User: The target is a DNA-binding protein from an unclassified Bradyrhizobium.

Target sequence: MRKPLKRKIVLAEIPDGRRCYTPEQCAEMLGVAMSTLWLILKSGTLKSFKAGRSRRITADAFHTYQDRGAS

Starting nanobody, numbered sequentially: QVQLQESGGGLVQPGGSLRLSCAASGSSYRIILMGWYRQAPGKQREQVATIIDDAIPHYADSVKGRFTISRDNAKNTVYLQMNSLKPEDTAVYYCNAKYVRRGLPGKSSWGQGTQVTVSS

Co-folded model of the target and the binder:
Amino acid sequence: MRKPLKRKIVLAEIPDGRRCYTPEQCAEMLGVAMSTLWLILKSGTLKSFKAGRSRRITADAFHTYQDRGAS
Amino acid sequence: QVQLQESGGGLVQPGGSLRLSCAASGSSYRIILMGWYRQAPGKQREQVATIIDDAIPHYADSVKGRFTISRDNAKNTVYLQMNSLKPEDTAVYYCNAKYVRRGLPGKSSWGQGTQVTVSS
Repeated sequence: MRKPLKRKIVLAEIPDGRRCYTPEQCAEMLGVAMSTLWLILKSGTLKSFKAGRSRRITADAFHTYQDRGAS
Repeated sequence: QVQLQESGGGLVQPGGSLRLSCAASGSSYRIILMGWYRQAPGKQREQVATIIDDAIPHYADSVKGRFTISRDNAKNTVYLQMNSLKPEDTAVYYCNAKYVRRGLPGKSSWGQGTQVTVSS
């Protein structure tokens, strides 16, 4: 089992808008539990894609989700 | 910031019903999750029910089948329909919202709480 990340993720500045986030990073930035994030992803309101075995969220998709009325 | 106003608490007999409301106000934020928590005397605050955007609700096991959470996105208001109330449901009920804005970390706000008392 992957060990939990240290106690909090420092929300470091992420370079340029072509970057992708992991689901864990999105949960941290939104301030929600991972279980909540997975429900958000399952609903389709936060767009995501698979890169190999990893699920990723583009910065553009994440910022669109954060915008008022994006759902 | 998002501000929350609860209403609908009160005294009710066992087997009775109450409907709680929580209205959110505050511009510029998307509210991604709203929910109800409760704290009984001598106990820790516990989650009762949450709803993400207008998606599938989630309930604590102790209230499944008796409580229904719903959200009116046009009014930014969440409701908790509480049926078949039991003395064990006696608590202060708090509304919570998690909300976001582009470029900022997610935030949350709590309401002041509304007392629900289930007693003969």

Advisor: All structures and binding changes here come from a model's assessment of each variant's interface, not from measurement.

User: Do the nanobody replacements R101→L and R102→P compromise recognition of the target?

Advisor: Yes, predicted recognition is severely compromised. In the starting design, R102 lies against target H63 and forms a salt bridge with D67, while R101 grazes Q66. The candidate has no reliable docking position. Losing the charge pair or stiffening CDR3 with proline could be responsible.

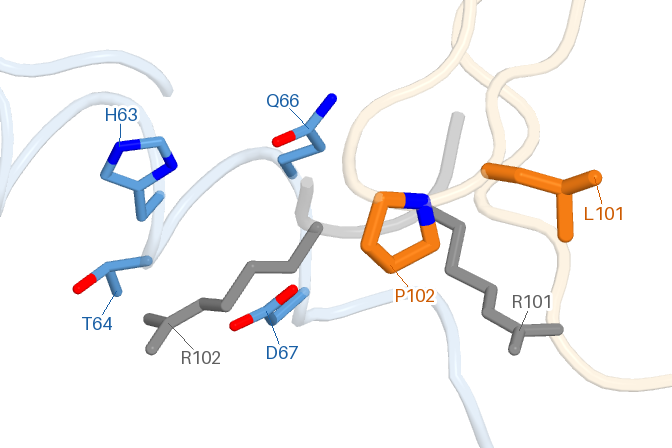
R101→L and R102→P near target H63, Q66 and D67, with old side chains gray, new ones orange and target residues blue. The close-ups each come from a single predicted structure, whose polar contacts are dashed; the text counts only contacts that most of the models share.

User: Would I52→L disrupt binding?

Advisor: No, it enhances predicted binding and becomes the incumbent. In CDR2, leucine keeps isoleucine's contacts with target L39 and I40 but leaves T36. Binder D53 loses its hydrogen bond to target Y65, while binder R30 gains one to the target's R68 backbone, and binder D54 and I56 reach target T45 and S43. The different branching may let the loops settle better.

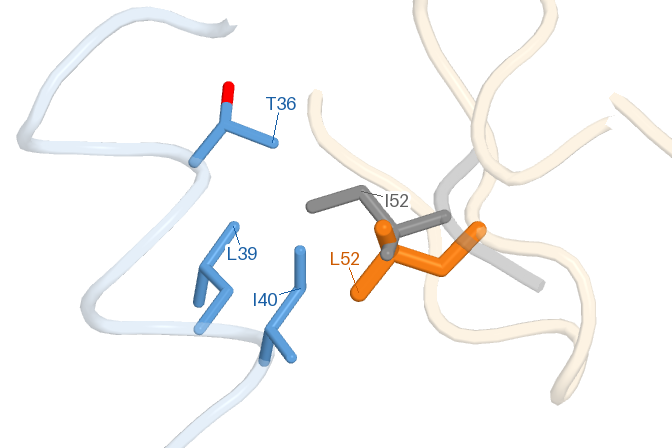
I52→L beside target T36, L39 and I40.

User: Good or bad for binding: L52→T with P105→R?

Advisor: Very bad, the model predicts. The smaller threonine only skims target L39 and I40. Where proline brushed target M29, arginine adds a salt bridge and a backbone hydrogen bond with E28. These apparently cannot offset thinner hydrophobic packing or a changed CDR3 shape.

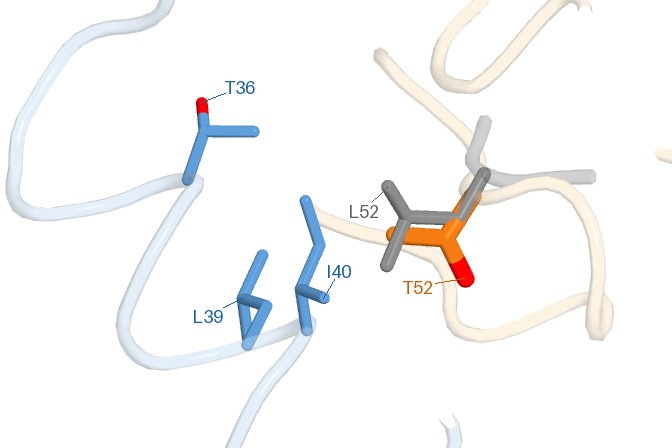
L52→T beside target T36, L39 and I40.

User: Can you tell me whether I32→V improves or worsens binding?

Advisor: It worsens predicted binding sharply. Both side chains rest on target Y65 from CDR1, so the contacts do not explain the drop. Valine, one carbon smaller, may fill this hydrophobic site less completely.

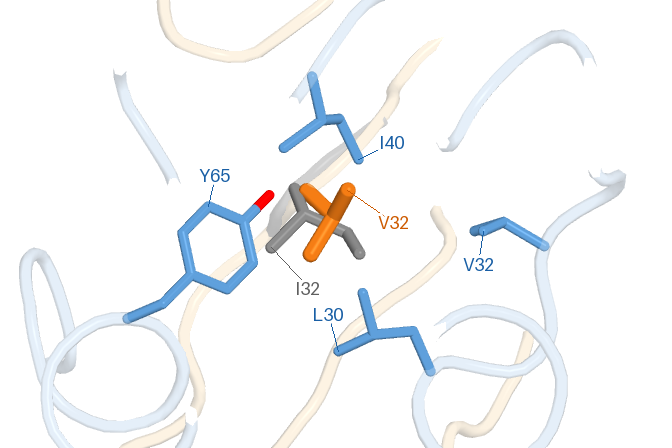
I32→V among target L30, V32, I40 and Y65.

User: Will the target be bound less tightly after R30→H, V100→T and L104→E?

Advisor: No, more tightly in the prediction, and all three carry forward. H30 keeps arginine's packing on target Y65 and R68 and its bond to the R68 backbone, dropping the one to Y65. It probably also eases repulsion from the positive R68. T100, similar in shape to valine, still meets target L30 and Q66 and adds a hydrogen bond to Q66. Position 104 remains peripheral. Elsewhere, binder D53 bonds to target Y65 again, and the binder's R101 backbone to Q66. No single replacement can be credited.

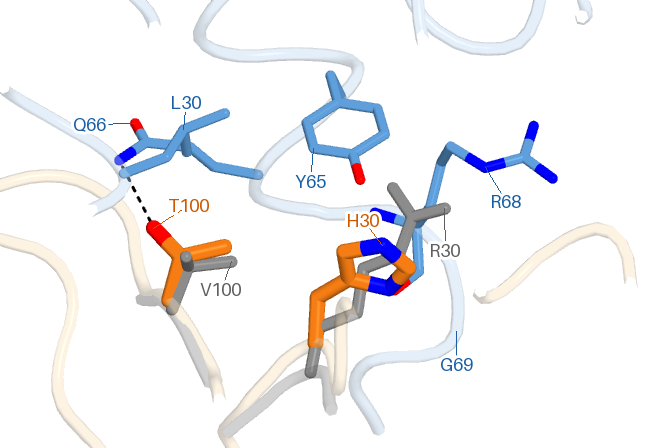
R30→H and V100→T near target L30, Y65, Q66 and R68.

User: Do S27→T and T100→H compromise recognition?

Advisor: Yes, heavily, according to the model. Position 27 loses its backbone hydrogen bond with target S71. H100 still touches target L30 and Q66, but the Q66 bonds from both threonine and the binder's R101 backbone disappear. The ring may be too large for that arrangement.

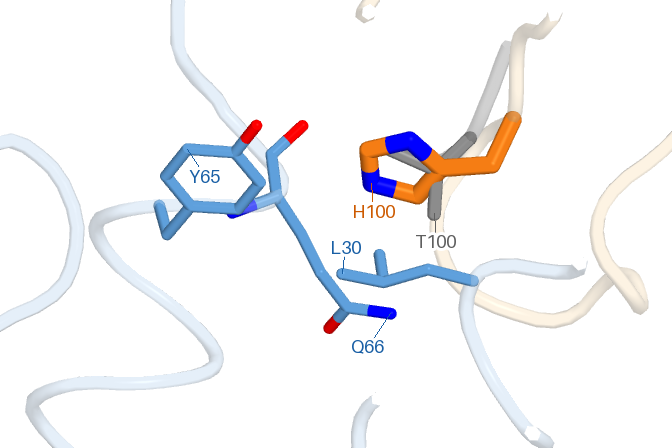
T100→H beside target L30, Y65 and Q66.

User: Would H30→V, K98→Y, R101→N and G103→Q disrupt binding?

Advisor: Yes, predicted binding is badly disrupted, with no dependable complex. In the incumbent, H30 sits against target Y65 and R68, and R101 bonds to Q66 through its backbone. K98 lightly touches target G31 and V32, and G103 brushes Q66. Valine may cover too little of histidine's site, but the causes cannot be separated.

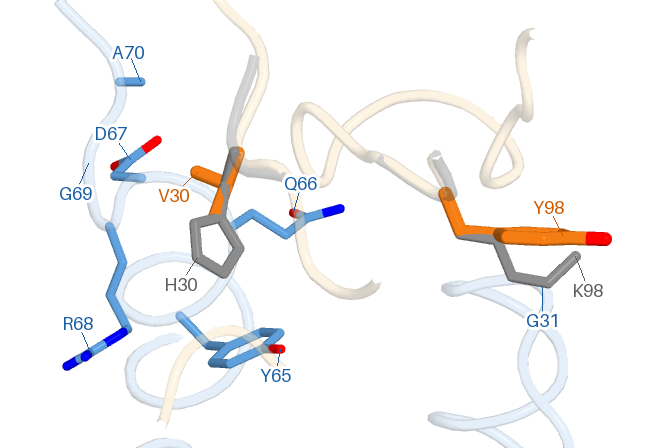
H30→V and K98→Y laid onto the incumbent's pose, near target G31, Y65 and R68.

User: Good or bad for binding: L52→T with D53→E?

Advisor: Good, by prediction, and this becomes the incumbent. T52 holds target L39 but releases I40. The longer E53 keeps the hydrogen bond to target Y65, packs against it and reaches R68 for a salt bridge. Binder L33 and I56 pick up target T36 and L39. Threonine also appeared in a much weaker candidate, so its effect seems to depend on the accompanying replacement.

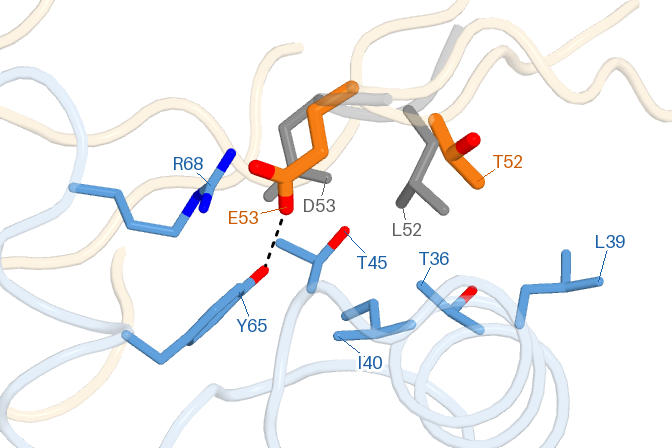
L52→T and D53→E near target L39, I40, Y65 and R68.

User: Can you tell me whether S28→G, L33→V, E53→D and D54→G improve or worsen binding?

Advisor: They improve computed binding, and all are kept. Serine only grazed target A70, whereas G28 forms a backbone hydrogen bond with G69. V33 retains leucine's contact with target T36. D53 gives up the R68 salt bridge but packs against and hydrogen-bonds to both T45 and Y65 of the target. G54 surrenders aspartate's bonds to target S43 and T45. Binder I32, T52 and I56 gain target Y65, I40 and S43, respectively. Smaller side chains may permit a closer fit.

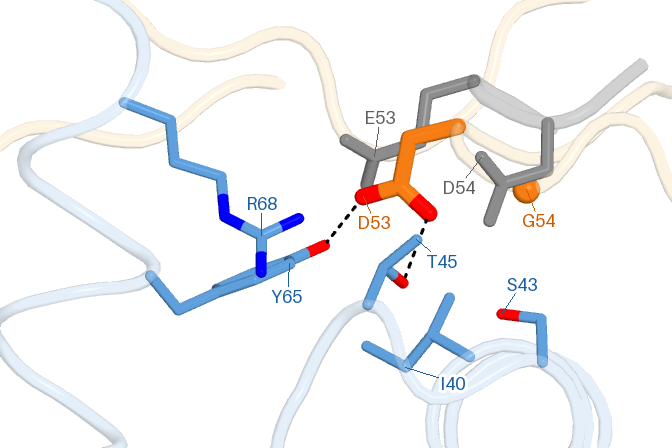
E53→D and D54→G near target S43, T45, Y65 and R68.

User: Will the target be bound less tightly after Y29→F, G54→I, T100→F and S108→N?

Advisor: Yes, far less tightly, the model suggests, and it finds no convincing pose. Y29 and G54 made only glancing contacts, and S108 had no steady partner. Phenylalanine cannot supply T100's hydrogen bond to target Q66, a plausible contributor, though the other replacements may matter too.

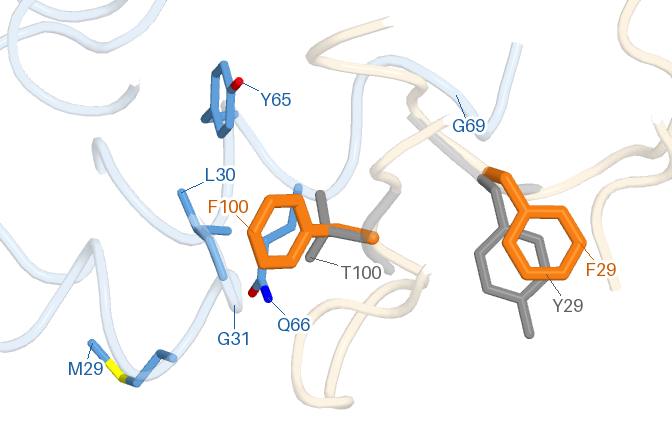
T100→F and Y29→F laid onto the incumbent's pose, near target L30, Q66 and G69.

User: Do G28→T, H30→Y, G54→L and K107→D compromise recognition?

Advisor: Yes, predicted recognition suffers greatly. Y30 adds contact with target G69 and a hydrogen bond to R68, L54 settles against S43, and D107 just reaches L30. However, T28 loses glycine's backbone bond to target G69, binder I32 leaves target I40 and Y65, and binder V33 leaves T36. The added bulk may displace CDR1.

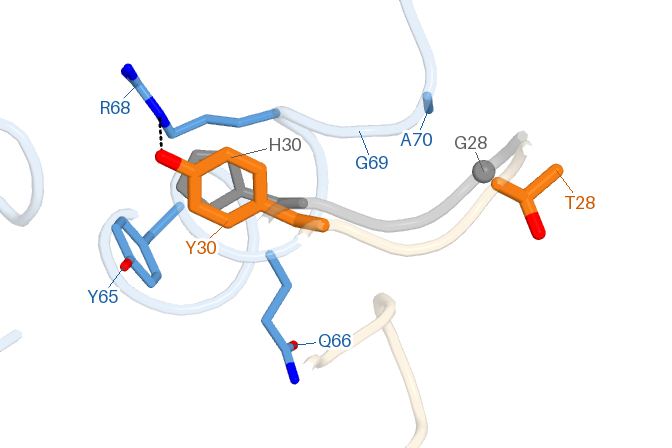
H30→Y and G28→T near target Y65, R68, G69 and A70.

User: Would T100→F alone disrupt binding?

Advisor: Yes, strongly, in the prediction. Phenylalanine still meets target L30 and Q66, but neither it nor the binder's R101 backbone bonds to Q66. Binder I32 and R102 also lose packing on target Y65 and D67. As with histidine, a ring seems to fit poorly where a compact hydroxyl-bearing side chain sat.

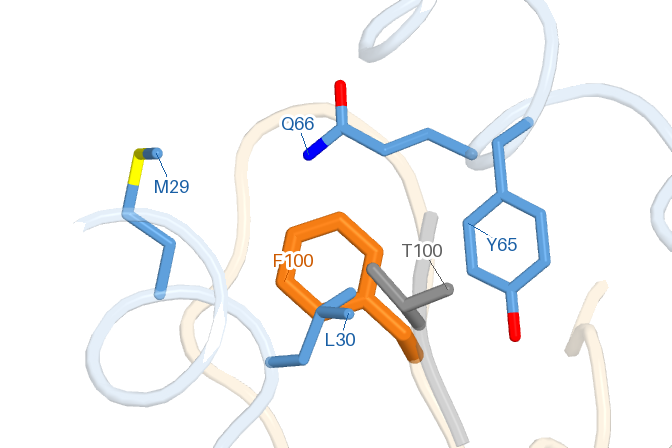
T100→F beside target L30, Y65 and Q66.

User: Good or bad for binding: T52→G with K98→Q?

Advisor: Decidedly bad, as modelled. Glycine has no side chain to cover target L39 and I40, and that contact vanishes. Q98 touches target V32 as lysine did. The uncovered hydrophobic patch is the likelier cause, although the lost charge is not tested separately.

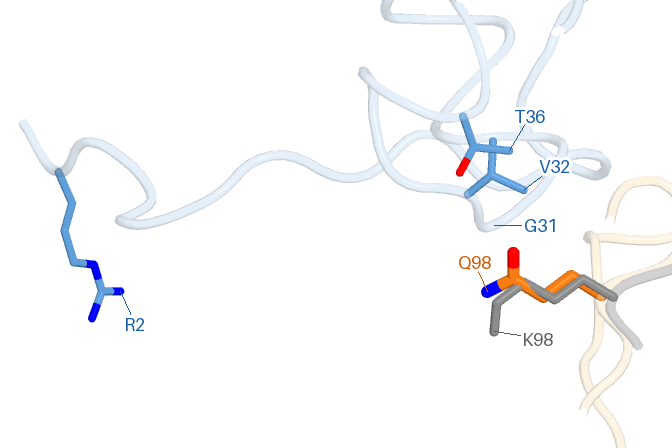
K98→Q near target G31, V32 and T36.

User: Can you tell me whether H30→Y, D53→M and S108→Q improve or worsen binding?

Advisor: They worsen predicted binding considerably. Y30 keeps histidine's contacts with target Y65 and R68, and position 108 still has no steady partner. Methionine loses all of aspartate's packing and hydrogen bonding with target T45 and Y65, and binder I32, T52 and I56 shed contacts too. This suggests that the hydroxyls of those target residues need a polar partner.

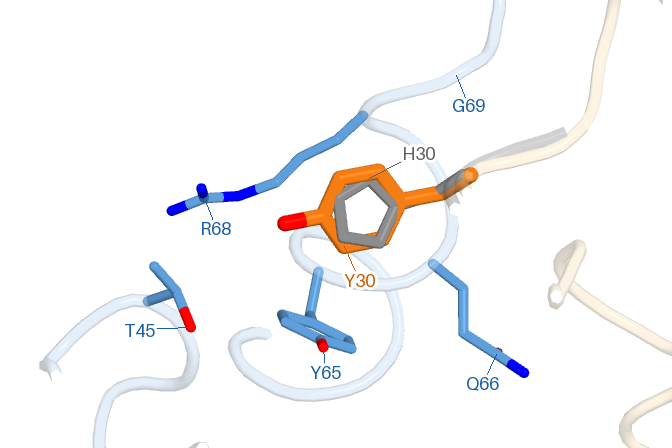
H30→Y near target Y65, R68 and G69.

User: Will the target be bound less tightly after Y29→L, H30→W and T52→F?

Advisor: Yes, expected binding is much weaker. Position 29 still only brushes target G69. W30 adds contact with G69 and a hydrogen bond to target Y65, while F52 trades target I40 for T36. Binder D53 loses Y65, and binder V33 loses T36. The large rings may crowd out their neighbors.

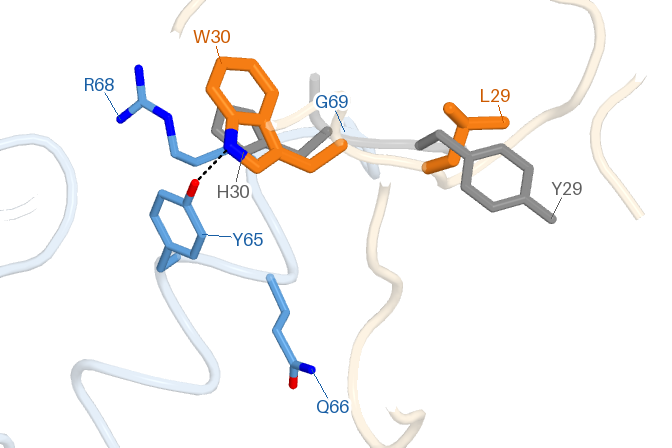
H30→W and Y29→L near target Y65, R68 and G69.

User: Does D53→E alone compromise recognition?

Advisor: Yes, the model predicts a large loss. Glutamate still touches target T45 and Y65 but bonds only to Y65, and its earlier salt bridge with R68 does not return. Binder I32, T52 and I56 lose target Y65, I40 and S43. Glutamate belonged to an earlier improvement, so its extra length probably suits that setting but not this closer fit.

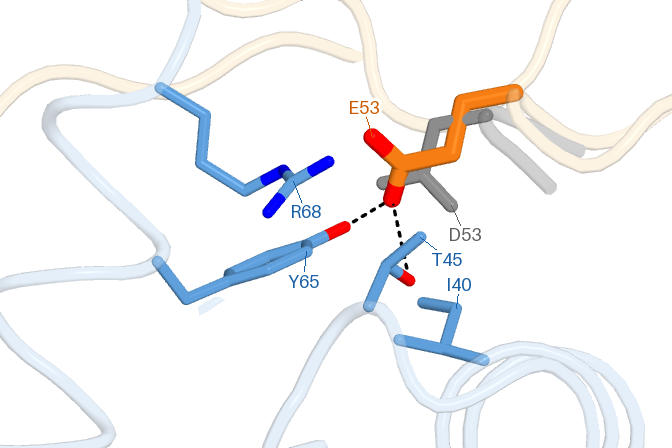
D53→E near target I40, T45, Y65 and R68.

User: Would G28→A, T52→L, P105→A and G106→N disrupt binding?

Advisor: Yes, modelled binding falls steeply. Replacing the glycines removes backbone hydrogen bonds with target G69 and M29, although N106 now touches L30. L52 keeps target L39 and I40, while A105 loses a faint contact with M29. Binder H30 gains hydrogen bonds, but binder I32 and V33 lose packing. The glycines may allow close backbone approaches that side chains hinder.

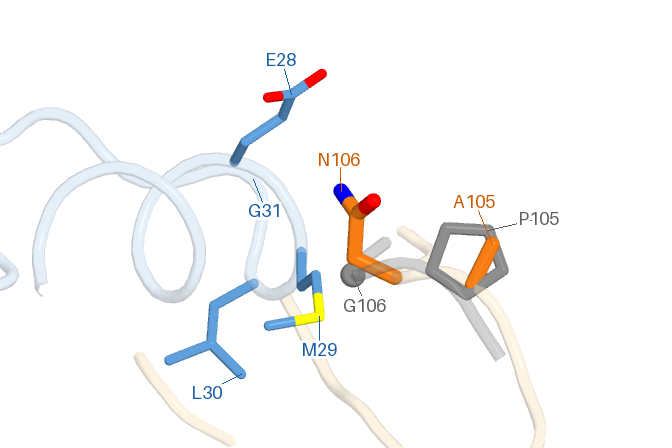
G106→N and P105→A near target E28, M29 and L30.

User: Good or bad for binding: I32→F?

Advisor: Neither, as predicted binding is about the same, so the incumbent stays. Phenylalanine keeps target L30, V32 and Y65 but misses I40. Binder V33 loses target T36, while the binder's E104 backbone gains a bond to Q66. The site appears to tolerate a larger hydrophobic group better than a smaller one.

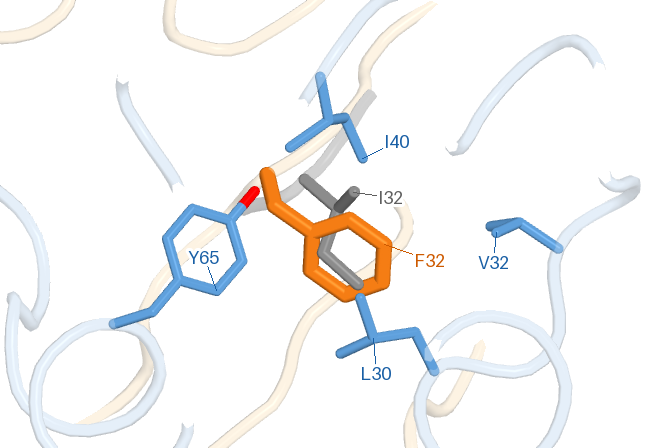
I32→F among target L30, V32, I40 and Y65.

User: Which design is best overall, and what does this target want?

Advisor: The best carries S28→G, R30→H, L33→V, I52→T, D54→G, V100→T and L104→E. Its interface is confidently modelled, and its predicted binding is far better than at the start.

Final sequence: QVQLQESGGGLVQPGGSLRLSCAASGSGYHIIVMGWYRQAPGKQREQVATITDGAIPHYADSVKGRFTISRDNAKNTVYLQMNSLKPEDTAVYYCNAKYTRRGEPGKSSWGQGTQVTVSS

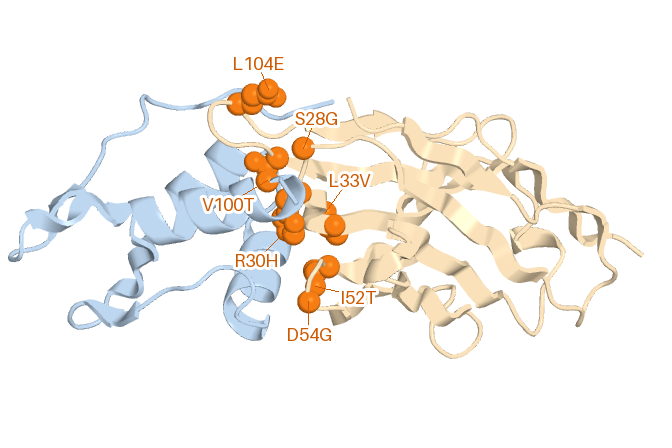
The final complex, with the target pale blue, the binder pale orange and side chains differing from the start as orange spheres.

The predictions favor covering the target's hydrophobic, largely helical face. Binder position 32 needs isoleucine or a similarly substantial hydrophobic residue against target L30, V32, I40 and Y65. Position 52 suits a modest side chain, threonine or leucine depending on context, against L39 and I40. Binder V33, I56 and K98 extend this packing.

Around that core, they favor compact polar residues: binder H30 against target Y65 and R68, D53 bonding to T45 and Y65, and T100 bonding to Q66. The best design also keeps binder R102 paired with target D67, and glycines at 28 and 106 bonding to the target backbone.

The clearest things to avoid are valine at 32, a ring at 100 and, in this final setting, glutamate at 53. Evidence from combined replacements also argues against large rings at 30, glycine at 52, methionine at 53 and replacing the interface glycines. Added contacts do not reliably improve predicted binding when neighboring ones are lost.